Biochemist: The starting design is a nanobody against the regulator of ribonuclease activity B domain-containing protein from Cellvibrio.

The target sequence is: MEFPNDDDGGLLQMLHEHGIDLTAPMDLEFGVHCPDEATALQIETALQAAGYKAHALYDEGDLEEGEVMTAENEESWPFWAVVVFINMVPEYHEIQRIQAHLNELAGPLGGKSDGWGAVIE

The starting binder is: QGQLVESGGGLVQPGGSLRLSCADAGSGFEDDSMAWYRQAPGKERELVARIWSSGRTKYADFVKGRFTISRDNAKSTLYLQMNSLKPEDTAMYYCARFIRSGPISFEYWGQGTRVTVSA

Here is the predicted structure of the unmutated complex.
């Protein structure tokens, strides 16, 4: 099974390499990055009104006490997001369509569709 | 069942040392953060140490300078050097790989390697 050479294709390839059956429905999470709490709550409401199972969340990050935000530790910064839960077959074009639709709905409110993942159990 | 294979566990006397290894056959190893967790019988799994793709590290408070996490990207292998081992360090040690996509993270776990520190 070959996958496109982009970020979404790379994630699918990685799931495949780790033995995940990509032909069956599975629980996916799609992320929408938000600049603050107010934006996250507005986007949560908008996505729910559009029919998505969506929840705003705050991740406190992994910065140590006294550590400041820098480009080198960006992956440890705290952030606000809205996570969208969808059970679906992880088909490449549908994953791209969903991300585009989330960005269309969130963009005017200041959010940005930003990644997706699988819930593995 | 992941692609992560831990090794290096065993029986050791208090004050002894062990070096744990975790090999990952998958692609993209160098781009992801990785961690060691441990779980003693009847207890919840707890973080021991984490290393990010940048080389930045974080240690649990109970480590107190005794353990060192490192990675060798050319060999797709994660290490945990454990010194000054105590009976309290007895646990199953698990390797974890975190594949990040925006605010979403995929977590993959190995089968674990047992560390026993005799009293």
């Amino acid at each position: 099974m070959e996958f496109p050479n982009d970020d979404d294709g790379g994630l699918l390839q990685m799931l495949h390499e780790h033995g995940i059956d990509l032909t069956a429905p599975m629980d996916l999470e799609f992320g929408v990055h938000c600049p603050d709490e107010a934006t996250a709550l507005q986007i949560e409401t908008a996505l729910q009104a559009a029919g998505y199972k969506a929840h705003a969340l705050y991740d406190e990050g992994d910065l140590e006490e006294g550590e400041v935000m820098t480009a080198e530790n960006e992956e440890s910064w705290p952030f606000w997001a809205v996570v969208v839960f969808i059970n679906m077959v992880p088909e490449y074009h549908e994953i791209q369509r969903i991300q585009a639709h989330l960005n269309e709905l969130a963009g005017p409110l200041g959010g940005k569709s930003d990644g997706w993942g699988a819930v593995i159990e | 069942q992941g692609q992560l294979v831990e090794s290096g566990g065993g029986l050791v006397q208090p004050g002894g040392s062990l070096r744990l290894s975790c090999a990952d056959a998958g692609s993209g190893f160098e781009d992801d953060s990785m961690a060691w967790y441990r779980q003693a019988p009847g207890k919840e799994r707890e973080l021991v140490a984490r290393i990010w793709s940048s080389g930045r590290t974080k240690y649990a408070d109970f480590v107190k300078g005794r353990f060192t996490i490192s990675r060798d990207n050319a060999k797709s292998t994660l290490y945990l050097q454990m010194n000054s081992l105590k009976p309290e360090d007895t646990a199953m040690y698990y390797c974890a790989r975190f594949i990040r996509s925006g605010p979403i993270s995929f977590e993959y776990w190995g089968q674990g390697t047992r560390v026993t520190v005799s009293a």

How does it sit on the target?

Structural biologist: The prediction cannot place it reliably, so its contacts are unknown. All structures and binding outcomes here are computed, not measured. Each variant is compared with the parent sequence, meaning the best design so far. Numbering runs sequentially along each chain rather than following an antibody scheme.

Biochemist: Is the I99F variant, in CDR3, predicted to bind more tightly than the parent sequence?

Structural biologist: Binder Ile99 has no known partners. No, predicted binding is weaker. The larger, aromatic side chain brings no dependable pose to explain why.

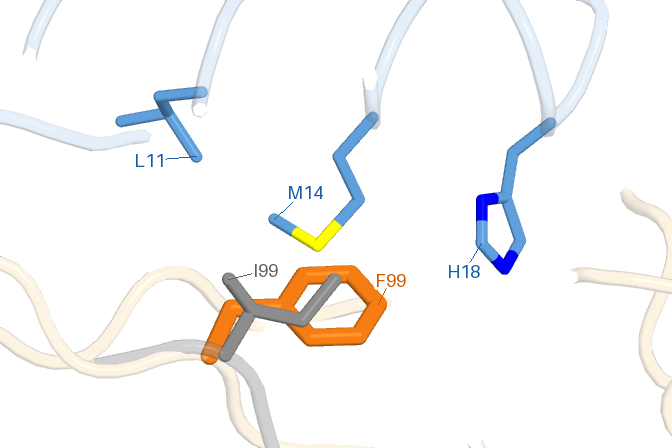
I99F, with the old side chain gray, the new one orange, and target Leu11, Met14 and His18 blue. These views use one predicted model apiece and draw its polar contacts as dashes; a bond that most other predictions lack is treated as absent in the text.

Biochemist: Would you expect G26N+R100S, in CDR1 and CDR3, to help the binder engage?

Structural biologist: Neither original residue can be placed against the target. No, the pair is predicted to hinder engagement. A flexible glycine and a positive charge are lost together, so I cannot blame either alone.

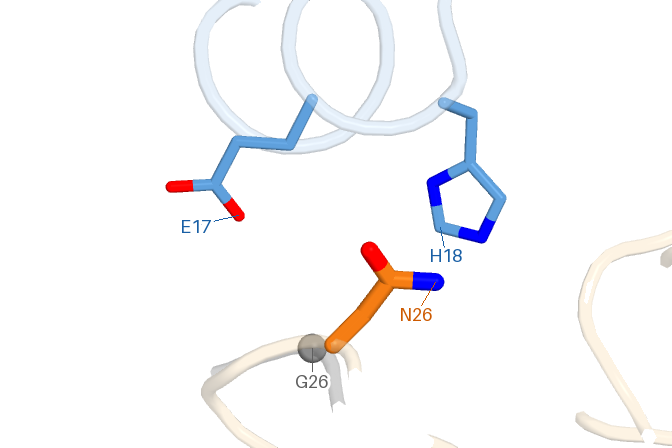
G26N with target Glu17 and His18.

Biochemist: Which way does modelled binding move with S101P+F106R, both in CDR3?

Structural biologist: Downward, in the prediction. Proline restricts the backbone and arginine puts a charge where a ring was, but with placement still uncertain, either could be responsible.

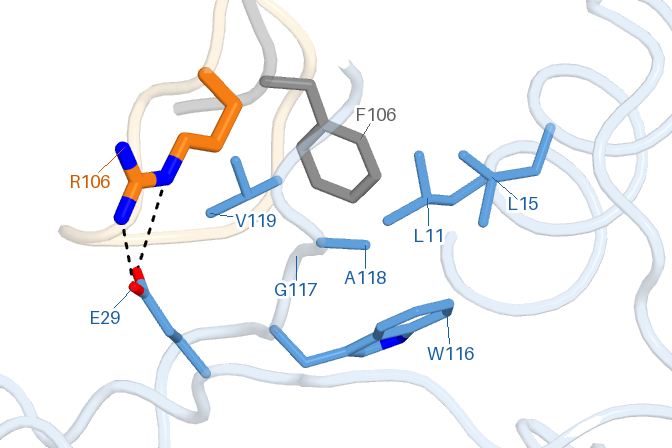
F106R with target Leu11, Leu15, Glu29 and Trp116.

Biochemist: Is R56L, in CDR2, expected to out-bind the parent sequence?

Structural biologist: No, it is predicted to fall short. Losing a positive charge may matter against this acidic target, though I have no trustworthy contacts to cite.

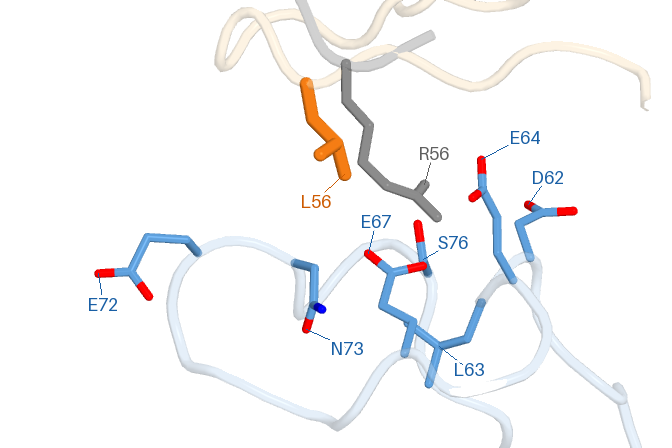
R56L with target Asp62, Glu64, Glu67 and Ser76.

Biochemist: Does I104H, in CDR3, tighten predicted binding?

Structural biologist: No, modelled binding is weaker. A hydrophobic side chain becomes more polar, but the complex remains unresolved, and so does the cause.

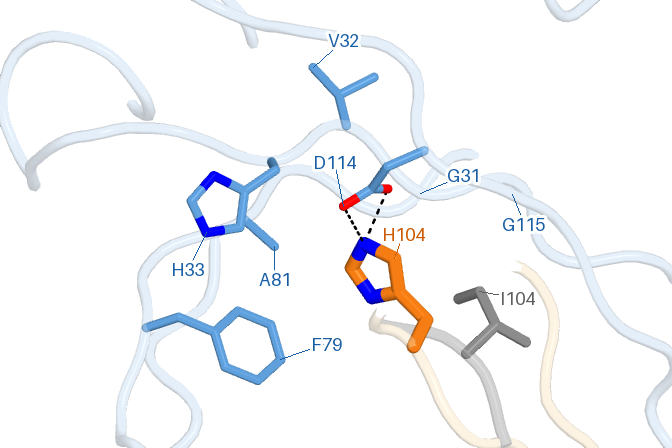
I104H with target Gly31, His33, Phe79 and Asp114.

Biochemist: Should G102Y, in the same loop, help?

Structural biologist: No, it is expected to hinder engagement. The loop may need glycine's small size or flexibility, although no reliable structure confirms that.

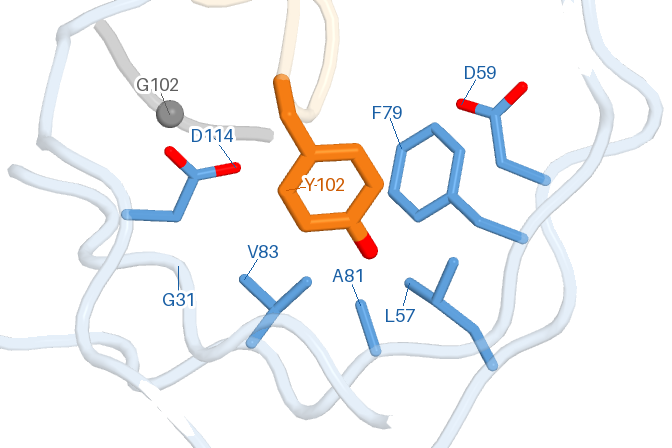
G102Y with target Leu57, Phe79 and Val83, the old binder overlaid on the new pose.

Biochemist: What direction does R56E take us?

Structural biologist: Downward: predicted binding deteriorates, with no settled pose. Both removing and reversing this charge do worse, which suggests a preference for a positive side chain.

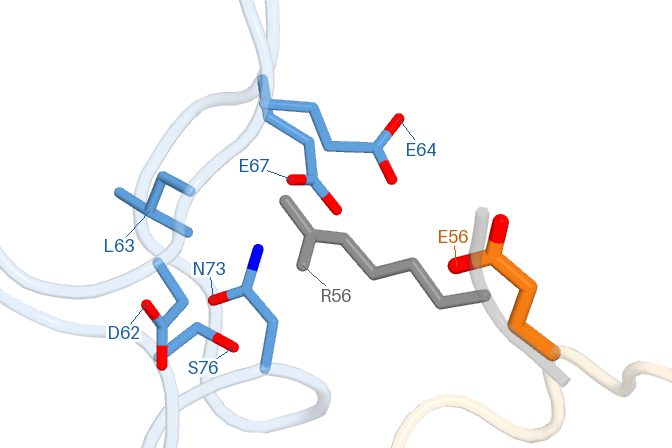
R56E with target Asp62, Glu64 and Glu67.

Biochemist: Can F106D beat the parent sequence?

Structural biologist: No, its computed binding falls short. Its contacts are unclear, but aspartate would be a poor substitute if the phenylalanine ring normally gets buried.

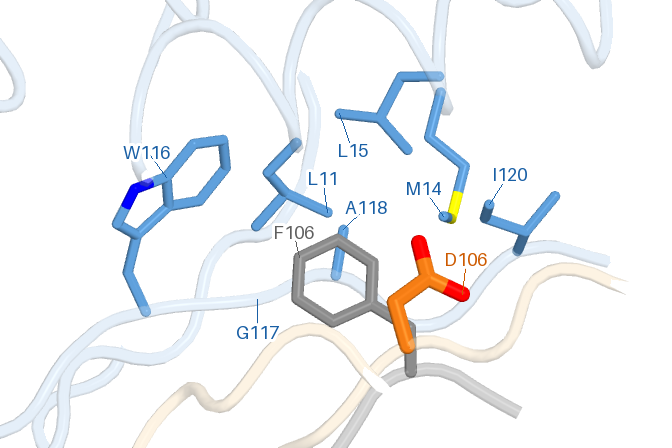
F106D with target Leu11, Met14, Leu15 and Trp116.

Biochemist: Is computed binding tighter with Y108N, at the end of CDR3?

Structural biologist: No, it is predicted to be weaker. Asparagine keeps some polarity but gives up the aromatic surface, a possible cost that I cannot tie to a contact.

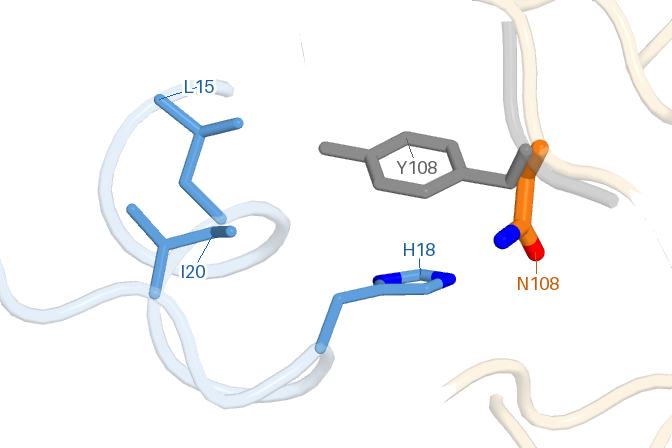
Y108N with target Leu15, His18 and Ile20.

Biochemist: Would S101I+F106D aid engagement?

Structural biologist: No, the model expects it to hinder, and offers no firm placement. F106D already does worse alone, and adding isoleucine does not rescue it.

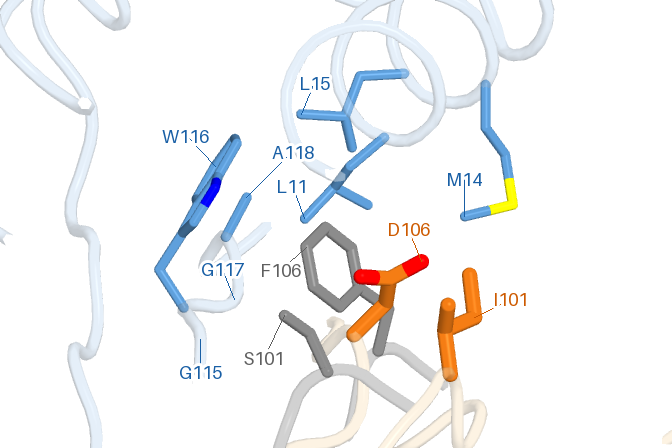
S101I+F106D with target Leu11, Leu15, Gly115 and Trp116.

Biochemist: Where does predicted binding go with R56N+I104K?

Structural biologist: Downward, as modelled. CDR2 loses a positive charge while CDR3 gains one in place of a hydrophobic residue. Their effects cannot be separated, and the pose stays uncertain.

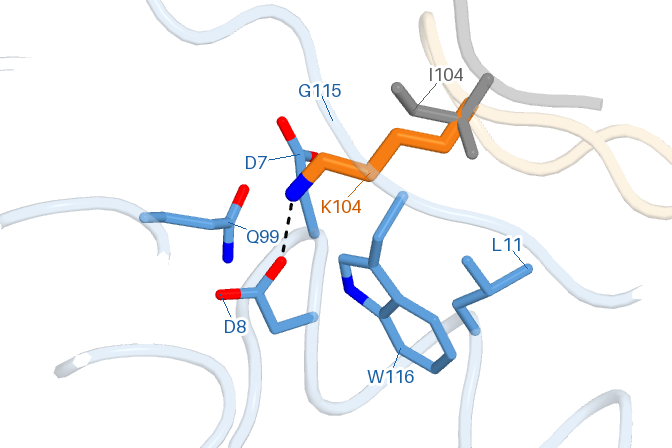
I104K with target Asp7, Asp8 and Trp116, the old binder overlaid on the new pose.

Biochemist: Is S101I alone expected to out-bind the parent sequence?

Structural biologist: No, it falls short in the prediction. The lost hydroxyl or the added bulk might matter, but there is no credible interface to inspect.

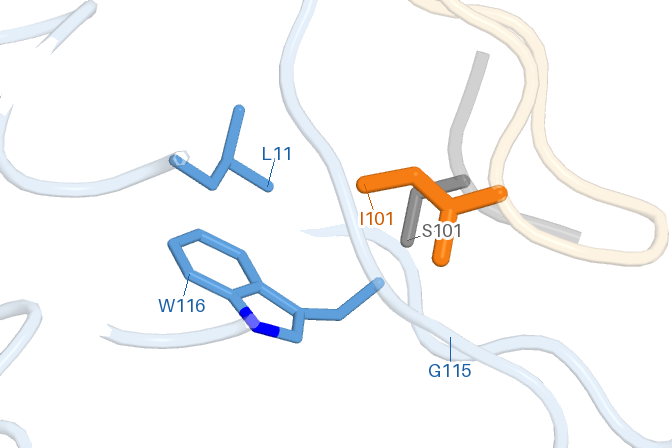
S101I with target Leu11, Gly115 and Trp116.

Biochemist: Is I99H+S101G predicted to bind more tightly?

Structural biologist: No, computed binding is weaker. One position becomes more polar and the other more flexible, with no dependable contacts to explain the result. The starting design remains the parent sequence.

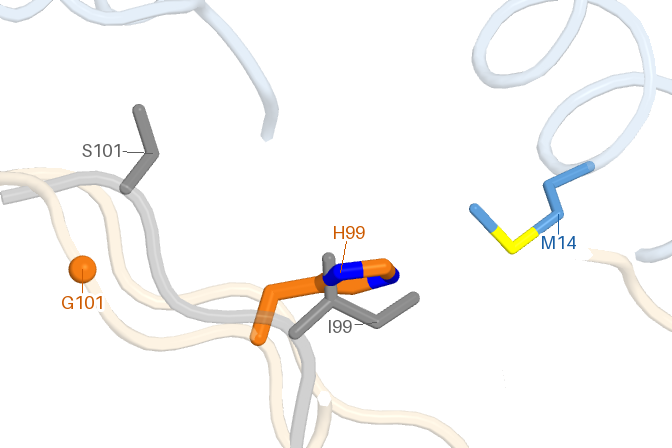
I99H+S101G with target Met14, the old binder overlaid on the new pose.

Biochemist: Would you expect P103H, in CDR3, to help?

Structural biologist: Binder Pro103 has no known partners. Yes, the mutation is predicted to help greatly, and this becomes the parent sequence. The binder now has a defined pose, with His103 against target His33, Phe79 and Asp114. It hydrogen-bonds to Asp114 through both side chain and backbone, including a backbone-to-backbone bond. Proline lacks a backbone NH and constrains the chain, so replacing it plausibly lets CDR3 pair with this target strand.

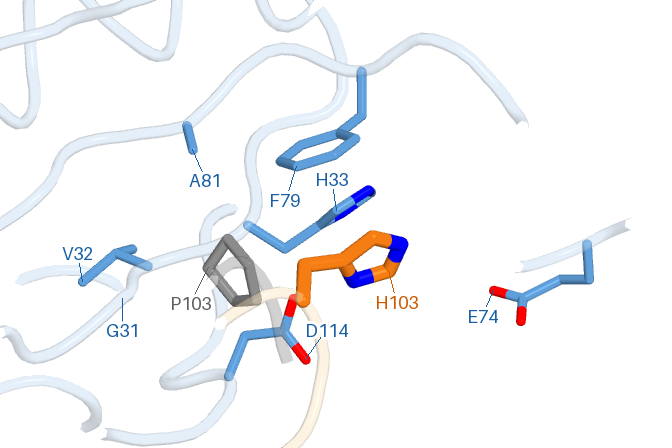
P103H with target His33, Glu74, Phe79 and Asp114.

Biochemist: Which way does E107W move modelled binding?

Structural biologist: In CDR3, Glu107 makes backbone hydrogen bonds with target Ala118 and Ile120 and rests against Val119. Predicted binding goes sharply downward, so glutamate stays. The variant can no longer be placed reliably. Tryptophan could in principle make the same backbone bonds, so its bulk or the lost charge may be responsible; the contacts do not settle it.

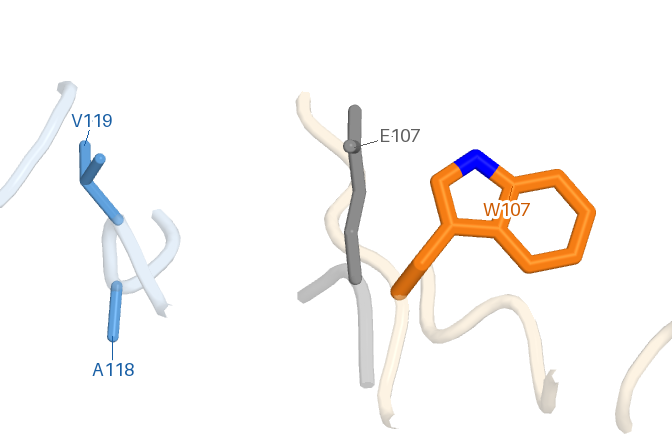
E107W with target Ala118 and Val119.

Biochemist: Is S101D expected to out-bind the parent sequence?

Structural biologist: Binder Ser101 touches target Leu11 and Gly115 and hydrogen-bonds to the Trp116 backbone. No, the variant is predicted to fall far short, so serine stays. Aspartate keeps the packing but loses that bond and sits near target Asp7 and Asp8. Binder Arg100 also loses its salt bridges to target Glu74 and Glu75. Charge repulsion probably compounds the loss of the hydroxyl, a loss shared by every other replacement tried here.

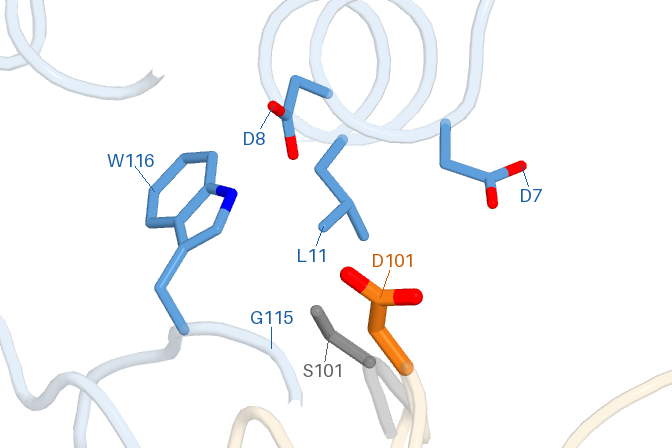
S101D with target Asp7, Asp8, Leu11 and Trp116.

Biochemist: Is H103R+F106I predicted to bind more tightly?

Structural biologist: Binder His103 contacts target His33, Phe79 and Asp114, while binder Phe106 lies against target Leu11, Leu15 and Trp116 through Ala118. Yes, predicted binding is tighter, and both mutations carry forward. Arg103 keeps the Phe79 contact and backbone pairing with Asp114, gives up His33 and the other Asp114 hydrogen bonds, and gains a salt bridge to target Glu74. Ile106 still meets both leucines and Gly117. Elsewhere, binder Arg56 loses contact with target Asn73. The salt bridge may drive the gain, but neither mutation is tested alone.

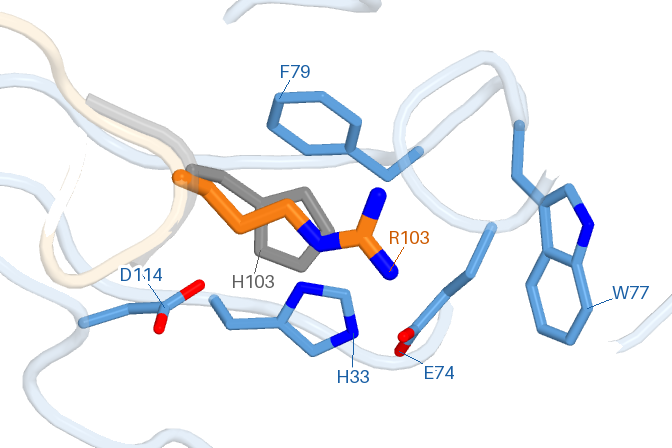
H103R with target His33, Glu74, Phe79 and Asp114.

Biochemist: Should I106P help engagement?

Structural biologist: Binder Ile106 nestles against target Leu11, Leu15 and Gly117. No, proline is predicted to hinder engagement severely, so isoleucine stays. No convincing pose remains. Proline probably distorts a stretch where the residues on either side pair with the target backbone.

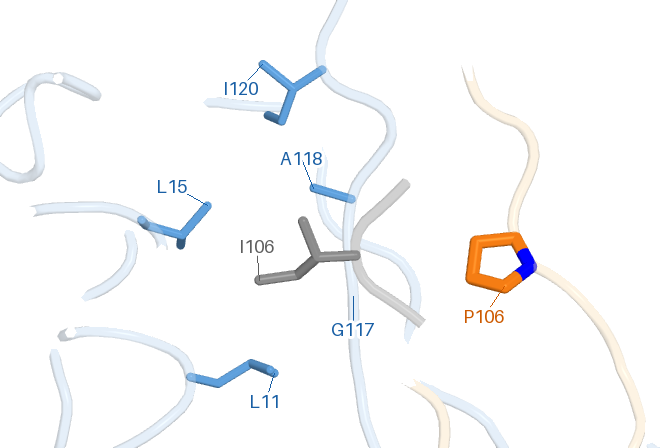
I106P overlaid on the earlier design's pose, with target Leu11, Leu15 and Gly117.

Biochemist: What is the direction of any change with S105Y?

Structural biologist: In CDR3, Ser105 pairs through its backbone with target Ala118. The direction is upward: predicted binding improves, and the mutation is kept. Tyr105 retains that pairing and also reaches target Glu75, lying against it and forming a hydrogen bond. Binder Trp52 loses its own hydrogen bond to Glu75, but the tyrosine's contacts apparently outweigh that.

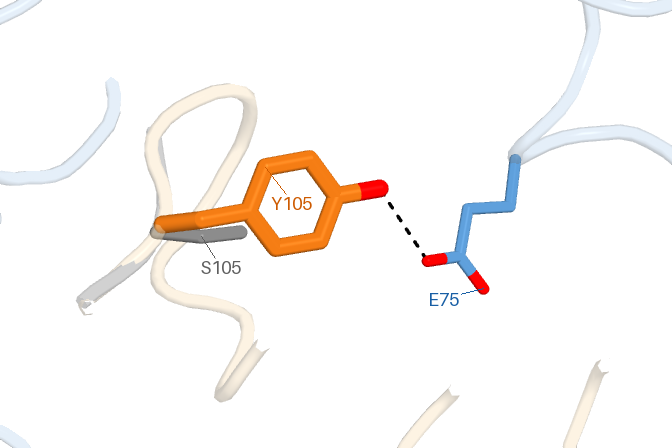
S105Y with target Glu75.

Biochemist: Which design ranks best overall?

Structural biologist: The one carrying P103R+S105Y+F106I relative to the start. Its predicted binding is far better, and its interface is modelled with confidence.

Its sequence is: QGQLVESGGGLVQPGGSLRLSCADAGSGFEDDSMAWYRQAPGKERELVARIWSSGRTKYADFVKGRFTISRDNAKSTLYLQMNSLKPEDTAMYYCARFIRSGRIYIEYWGQGTRVTVSA

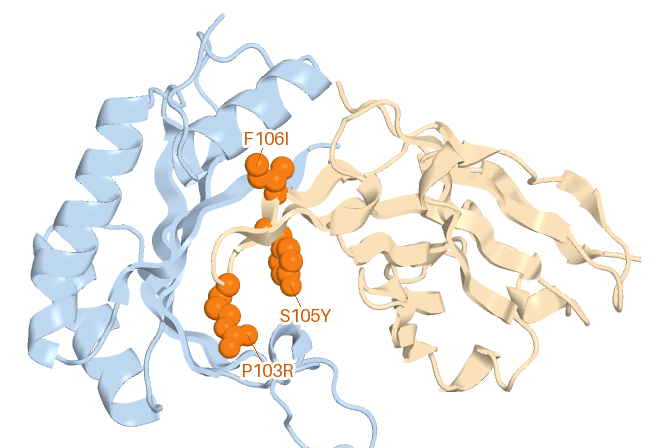
The final complex, with the target pale blue, the binder pale orange and side chains differing from the start as orange spheres.

Biochemist: What does this target want from a binder?

Structural biologist: The predictions favor a CDR3 that runs along the target strand from Asp114 to Ile120. Binder positions 103, 105 and 107, with framework Trp109, supply the backbone pairing. Hydrophobic side chains pack alongside: binder Ile104 against target Gly31, Gly115 and Trp116, and binder Ile99, Ile106 and Tyr108 against the target helix bearing Leu11, Met14, Leu15 and His18. Position 101 suits a small hydrogen-bond donor, serine.

Around that core, they favor positive or hydrogen-bonding partners for the target's acids. Binder Arg100, Arg103 and Tyr105 engage the target's Glu74 and Glu75 patch, while binder Arg50, Arg56 and Lys58 meet the target loop carrying Asp62 and Glu67.

They disfavor proline at 103 or 106, aspartate at 101 or 106, and large aromatic replacements at 99, 102 or 107. They also argue against giving up the charge at 56, the hydrophobic side chain at 104 or the ring at 108.